# Fitting a minibinder to the sporulation protein YabP

A histidine sits on a strand of YabP, a sporulation protein from Eubacteriales, offering a ring that can both form hydrogen bonds and pack against its neighbours. Nearby lie an aspartate and a stretch of hydrophobic side chains. The binder that faces this surface is a helical protein of 87 residues.

Target sequence: MTDERKSSTKTPHSLILENRKLLTATGVSNVDSFDEDTIIAYTDLGEIVIKGKGLHISKLNLETGEMNLDGEINSVSYSENQSASTGFFSKLFK

Starting binder: SNLSPSERERRRRALETMDVIVTLLKNNIRILFAAPDRYVEPTAAQLEKLMRKLRALAEYDPPLAEAMLAESERAIAERRREAAASQ

In silico complex, binder last:
Amino acid sequence: MTDERKSSTKTPHSLILENRKLLTATGVSNVDSFDEDTIIAYTDLGEIVIKGKGLHISKLNLETGEMNLDGEINSVSYSENQSASTGFFSKLFK
Amino acid sequence: SNLSPSERERRRRALETMDVIVTLLKNNIRILFAAPDRYVEPTAAQLEKLMRKLRALAEYDPPLAEAMLAESERAIAERRREAAASQ
Repeated sequence: MTDERKSSTKTPHSLILENRKLLTATGVSNVDSFDEDTIIAYTDLGEIVIKGKGLHISKLNLETGEMNLDGEINSVSYSENQSASTGFFSKLFK
Repeated sequence: SNLSPSERERRRRALETMDVIVTLLKNNIRILFAAPDRYVEPTAAQLEKLMRKLRALAEYDPPLAEAMLAESERAIAERRREAAASQ
């Protein structure tokens, strides 16, 4: 048994999209930016870019990694070449 | 209830947006202090993006936005003093 704290002990990532209007995500470690057209979030498995219209984050809990949003969702894409834990704000104070 | 259904919905969505903004501001401050051996002055563009989120928060809860800004400024000033003292 090791006493190490591992960066891989993050909440598992899942994504549920209902009727292109409701999206529930788990394993979210940060949100880089959000507005009515674009939401960019990070997980240990990569960056998620959600595009649409009238997007609204109804719940965000970064301790549990839960994010709920609603709106008209037009696309969801992943990028596997992103660091997941730092957002735009961390660049302000590095 | 004391509010019409449409007023209650509008207020609930505004409060949800406020909670997201506060959550992201708190998380960004926490991440900033996870690297205590470095401090870099933010650029004007980086500060402008932060100020936009604080102004959005201020539309919903001005005293909270002011407190979050003050907490951020206090933390940055403390890190600057620590960095200067170790030179």

Every structure and outcome here is a computed prediction, not a laboratory measurement.

At the start, the binder's first helix lies across the target's strands. Its Arg13, Glu16 and Thr17 surround the histidine, His56, while its Val20, Thr23 and Leu24 cover a patch formed by the target's Val31, Phe34, Ile57, Leu60 and Leu62. The second helix touches the target's Phe93, near the end of that chain. Each step makes one replacement in the running best, initially the starting binder, and is judged against it.

## 1. Arg13→Phe

The binder's Arg13, on the first helix, packs against the target's His56 and forms a salt bridge with Asp70. Phenylalanine here is predicted to be severely damaging, and no reliable binding arrangement emerges. A ring might pack against histidine, but it has no charge to pair with Asp70, which probably explains the loss.

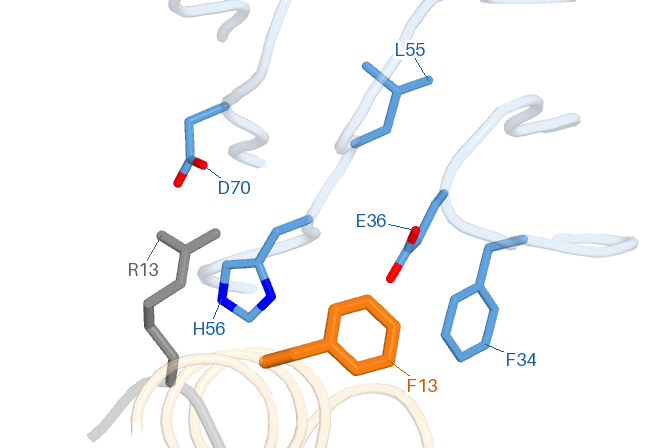
Arg13→Phe laid onto the earlier pose near Phe34, His56 and Asp70, with the old side chain gray, the new one orange and target residues blue. Each close-up shows one of several predicted models, with close polar atoms joined by dashes; the text follows the consensus of the predictions, so the two can differ.

## 2. Glu41→Arg

Glu41, on the binder's second helix, has no lasting contact with the target. Reversing its charge is predicted to be very damaging, leaving the binder's placement uncertain. The contacts do not explain this, although repulsion from the target's Lys91 and Lys94 is one possibility.

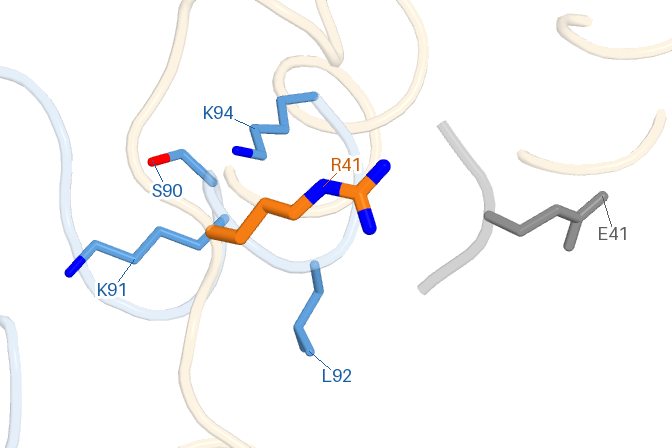
Glu41→Arg laid onto the earlier pose, with the target's Ser90, Lys91, Leu92 and Lys94.

## 3. Tyr39→Phe

Tyr39 also belongs to the second helix and makes no steady target contact. Removing its hydroxyl group is predicted to be advantageous, and this variant becomes the running best. The binder shifts on the target, yet Phe39 finds no steady partner either, so its contacts leave the gain unexplained.

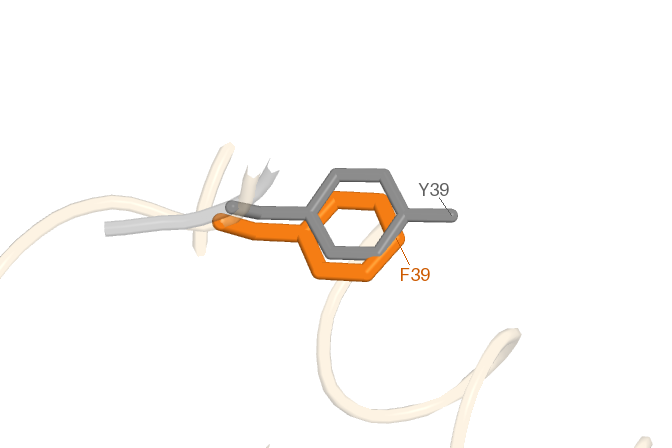
Tyr39→Phe, with the old binder laid onto the new pose and no target residue close enough to draw.

## 4. Glu16→Ser

On the first helix, the binder's Glu16 hydrogen-bonds to the target's His56 and packs against Ser58. The change to serine is predicted to be strongly damaging, with no convincing pose. Serine can form hydrogen bonds, but it is uncharged and probably too short to make this one.

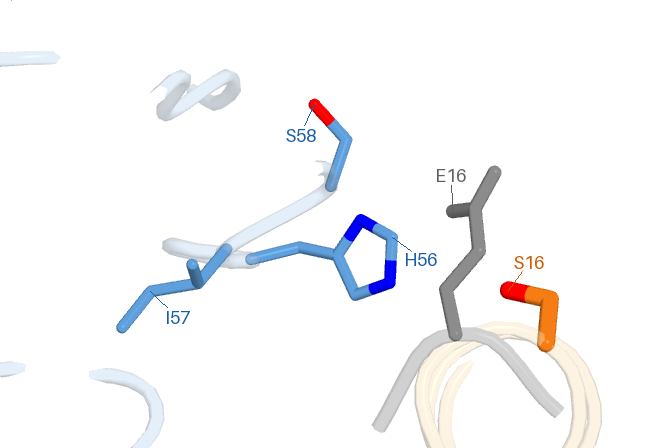
Glu16→Ser beside the target's His56, Ile57 and Ser58.

## 5. Arg13→Glu

This replacement puts an acid in place of the arginine that touches the target's His56 and pairs with Asp70. The predicted effect is severely damaging. No dependable pose is found, plausibly because an attraction to Asp70 has become a repulsion between like charges.

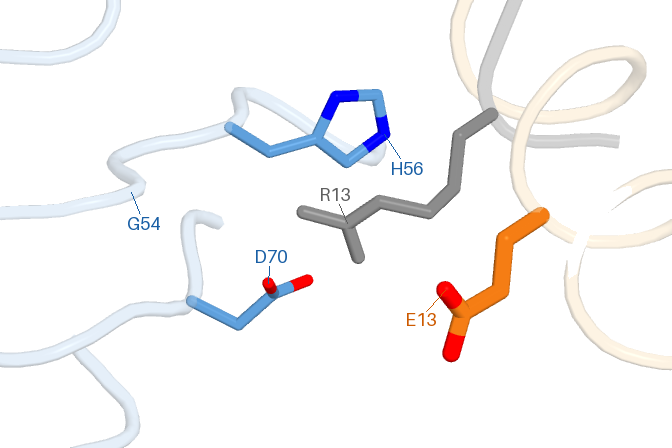
Arg13→Glu laid onto the earlier pose, with the target's Gly54, His56 and Asp70.

## 6. Glu16→Asp

Aspartate keeps the charge of Glu16, the binder's contact with His56 and Ser58, but is one carbon shorter. It is predicted to be damaging, though less so than serine. Asp16 still hydrogen-bonds to His56 and packs against both target residues, while the pose shifts. The binder may have to move to accommodate the shorter reach, at a cost to the overall fit.

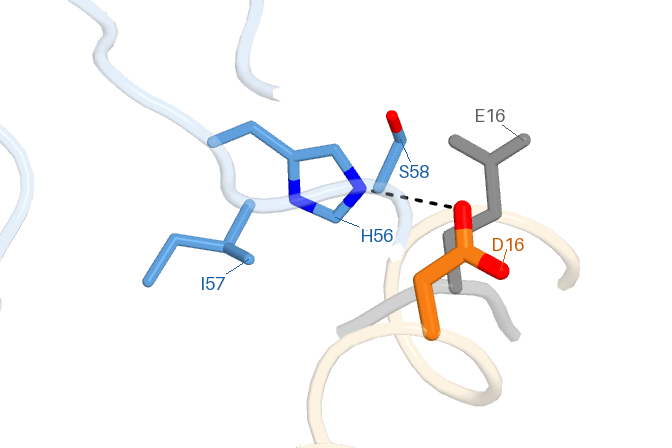
Glu16→Asp beside the target's His56, Ile57 and Ser58.

## 7. Glu16→Met

Methionine is about as long as Glu16 but lacks the carboxylate that bonds to the target's His56 beside Ser58. This replacement is predicted to be highly damaging, and the complex has no well-supported arrangement. Length alone is apparently insufficient without a good hydrogen-bonding tip.

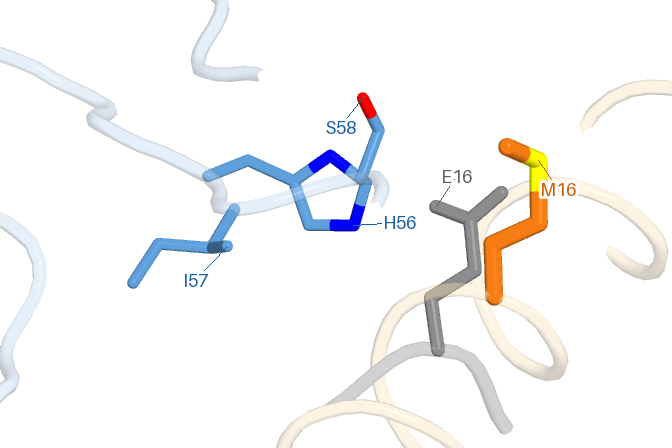
Glu16→Met with the target's His56, Ile57 and Ser58.

## 8. Arg13→Tyr

Tyrosine brings a ring and a hydroxyl to the spot where the binder's Arg13 meets His56 and Asp70. The predicted result is very damaging, with no trustworthy pose. A hydroxyl could in principle bond to aspartate, but phenylalanine, glutamate and tyrosine all lack a positive charge, which points to the salt bridge as the important feature.

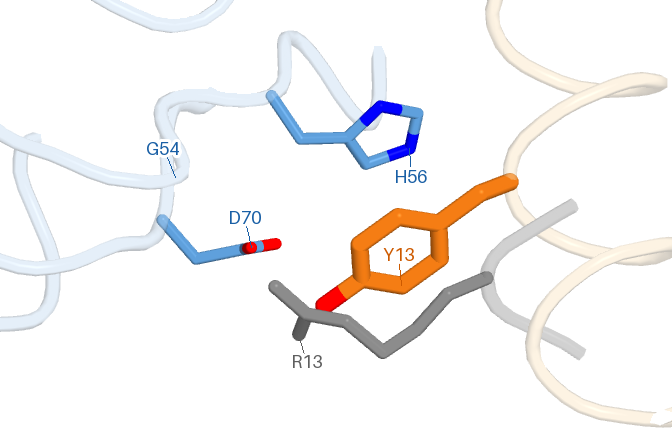
Arg13→Tyr near the target's Gly54, His56 and Asp70.

## 9. Glu16→Pro

Here proline takes the place of the glutamate that engages the target's His56 and Ser58. It is predicted to be severely damaging, and the binder cannot be placed with confidence. Proline removes the side-chain hydrogen bond and, lacking a backbone amide hydrogen, may also distort the helix.

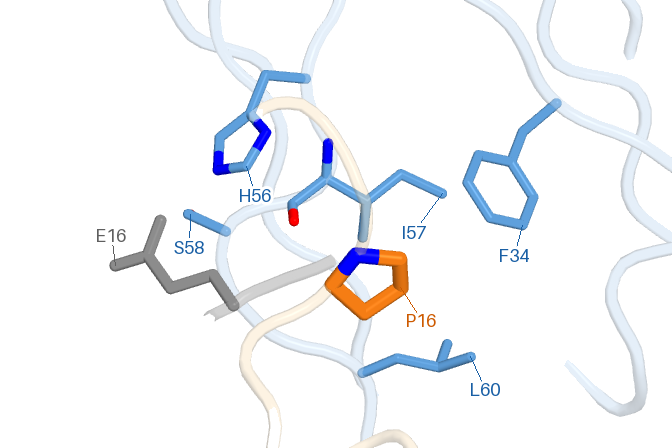
Glu16→Pro laid onto the earlier pose, with the target's Phe34, His56, Ile57, Ser58 and Leu60.

## 10. Leu24→Ile

Leu24, on the binder's first helix, rests against the target's Val31, Phe34 and Leu60. Its isomer isoleucine is predicted to be advantageous and joins Phe39 in the running best.

Ile24 touches the same residues, but the pose shifts. The binder gains hydrogen bonds from Asn27 to the backbone of Ser29, from Asn28 to Asn30, and from Lys53 to the backbone of Phe34, while its Lys49 loses a salt bridge with Asp32. Branching closer to the backbone may seat the helix differently on the hydrophobic patch, bringing these polar groups into range.

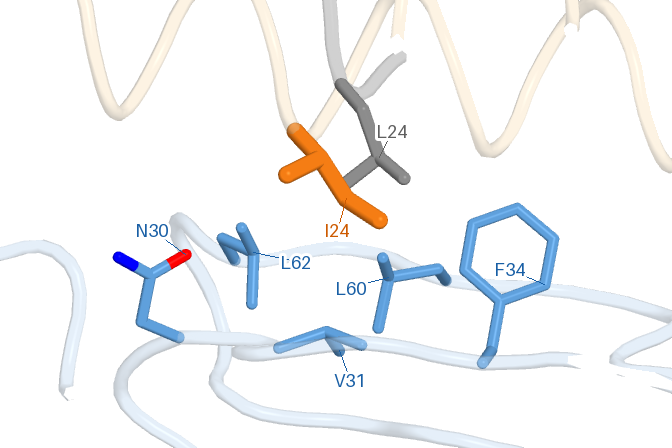
Leu24→Ile among the target's Asn30, Val31, Phe34, Leu60 and Leu62.

## 11. Lys53→Gln

From the second helix, the binder's Lys53 packs against the target's Phe34 and hydrogen-bonds to its backbone. Glutamine is predicted to be damaging. In a shifted pose, Gln53 only grazes Val31 and Asp32, and the binder's Asn27 loses its bond to Ser29. The Lys49 salt bridge with Asp32 returns but does not compensate. Lysine's longer reach probably lets it both lie against Phe34 and bond to the backbone.

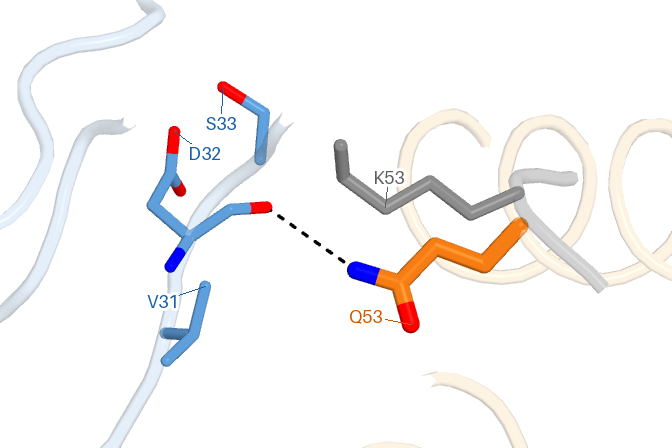
Lys53→Gln near the target's Val31, Asp32 and Ser33, with the old binder laid onto the new pose.

## 12. Lys49→Leu

In the running best, Lys49 on the second helix has no steady target partner. Leucine in its place is predicted to be strongly damaging. Leu49 merely brushes the target's Leu92, the pose shifts, and the binder's Lys53 loses its bond to the Phe34 backbone. The new hydrophobic group may favor a poorer placement, though so light a contact hardly explains the size of the loss.

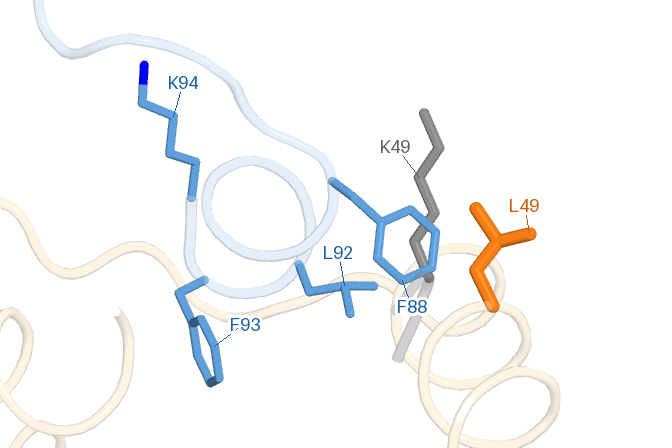
Lys49→Leu with the target's Phe88, Leu92, Phe93 and Lys94.

## 13. Asn28→Thr

The binder's Asn28, on the first helix, hydrogen-bonds to the target's Asn30. The prediction for threonine is that it is very damaging. Thr28 holds no steady contact, and as the pose shifts, the bonds from Asn27 to Asn30 and from Lys53 to Phe34 also disappear. The longer amide side chain seems to support a network of bonds that depend on one another.

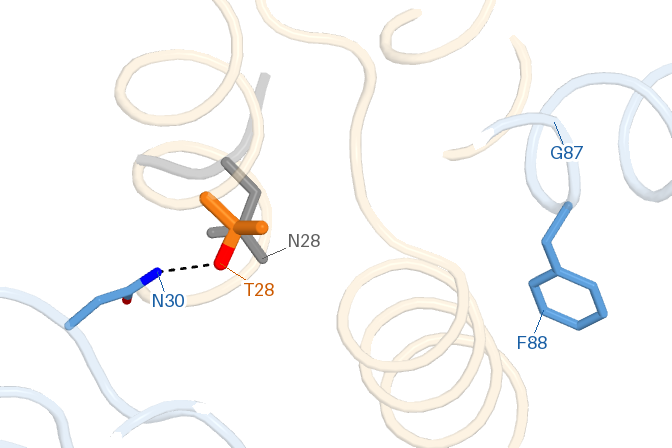
Asn28→Thr near the target's Asn30, Gly87 and Phe88.

## 14. Leu50→Val

Leu50, on the second helix, makes only glancing contact with the target's Phe34. Shortening it to valine is predicted to be highly damaging. Val50 has no steady target contact, and the binder moves. Such a small lost contact is an incomplete explanation; valine is also less suited to helices and may disturb the binder's own packing.

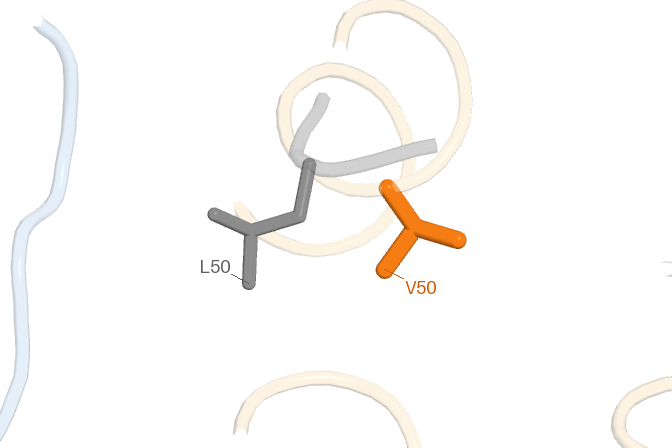
Leu50→Val, with the old binder laid onto the new pose and no target residue within drawing range.

## 15. Glu16→Thr

Threonine offers a short, branched, polar side chain where the binder's Glu16 bonds to His56 and packs against Ser58. It is predicted to be strongly damaging. Thr16 keeps the Ser58 contact in a shifted pose but loses the His56 bond. Only aspartate preserves that bond among the replacements tried here, suggesting that a carboxylate matters most and that glutamate's length positions it best.

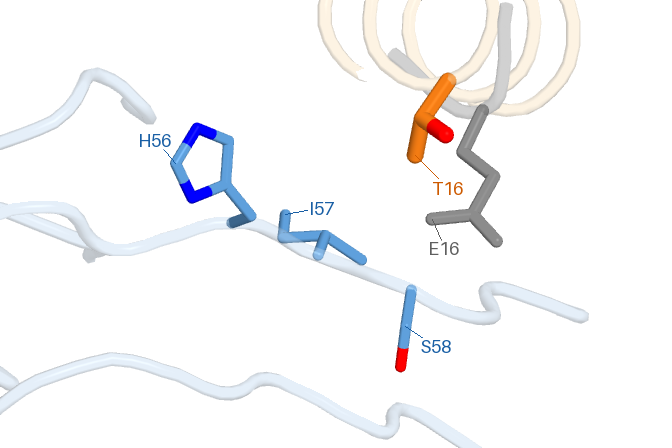
Glu16→Thr beside the target's His56, Ile57 and Ser58.

## 16. Ala45→Arg

Ala45 sits on the binder's second helix without a steady target contact. Arginine is predicted to be advantageous here and is carried forward into the running best. Arg45 has no lasting partner itself, but the binder's Phe39 now packs against Leu92 and its Gln46 hydrogen-bonds to Asp32, while Asn27 gives up its bond to Ser29. The benefit appears indirect, and how arginine brings it about is unclear.

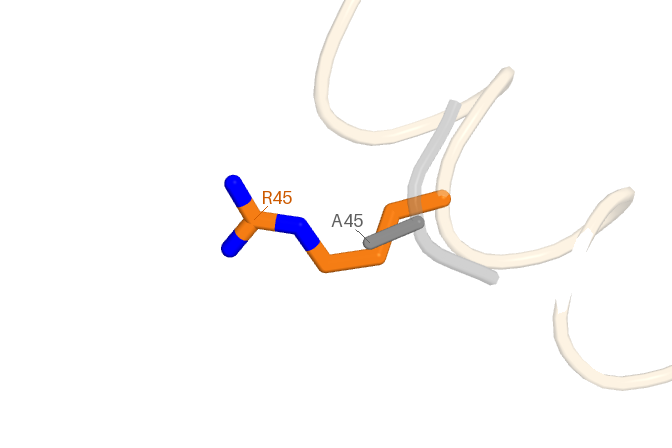
Ala45→Arg, with no target residue near enough to be shown.

## 17. Pro42→Tyr

Pro42, early in the second helix, packs against the target's Phe88. Tyrosine is predicted to be tolerated, with essentially no change, so the running best keeps proline. Tyr42 hydrogen-bonds to Ser85 and packs against Ser85 and Phe89, but the binder's Thr43 loses its contact with Phe88 and Gln46 its bond to Asp32. The gains and losses seem to cancel.

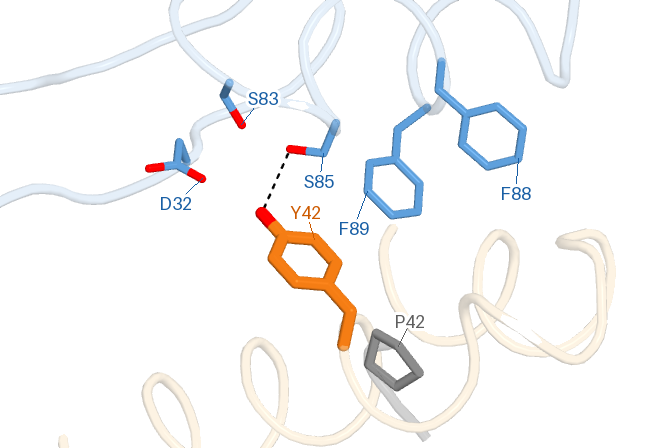
Pro42→Tyr with the target's Asp32, Ser83, Ser85, Phe88 and Phe89.

## The resulting design

The best design overall comes from step 16 and carries Leu24→Ile + Tyr39→Phe + Ala45→Arg. It is predicted to be far better than the starting binder, and its modelled interface is confident.

Final binder: SNLSPSERERRRRALETMDVIVTILKNNIRILFAAPDRFVEPTARQLEKLMRKLRALAEYDPPLAEAMLAESERAIAERRREAAASQ

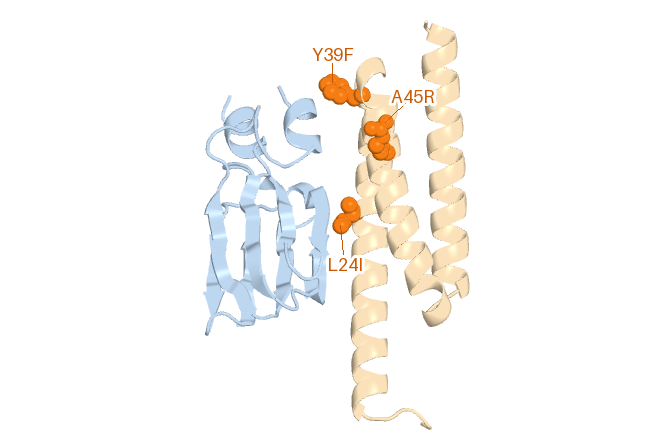
The whole final complex, with the target pale blue, the binder pale orange and the side chains that differ from the start as orange spheres.

## What YabP wants from a binder

Around the target's His56 and Asp70, the predictions favor a long, positive side chain at binder position 13 and a carboxylate at 16, preferably glutamate. Thr17 adds a further hydrogen bond to the histidine.

The target's Val31, Phe34, Ile57, Leu60 and Leu62 are covered by the binder's Val20, Ile21, Thr23 and Ile24. Only position 24 is varied in this group, and there isoleucine is favored over leucine. At the border of this patch, the modelled interface relies on polar groups with enough reach: Asn27 and Asn28 bond to Asn30, Gln46 to Asp32, and Lys53 to the Phe34 backbone.

The target's helical Phe88, Phe89, Lys91 and Leu92 provide another packing surface, met by the binder's Asn28, Ile31, Phe39, Pro42, Thr43 and Gln46. Phenylalanine is favored over tyrosine at 39, while 42 accepts proline or tyrosine. Arginine at 45 is favored despite making no steady contact.

The predictions argue against aromatic or acidic residues at 13, neutral or shorter ones at 16, threonine at 28 and glutamine at 53. They also disfavor arginine at 41, leucine at 49 and valine at 50, so a position with little direct contact is not necessarily free to change.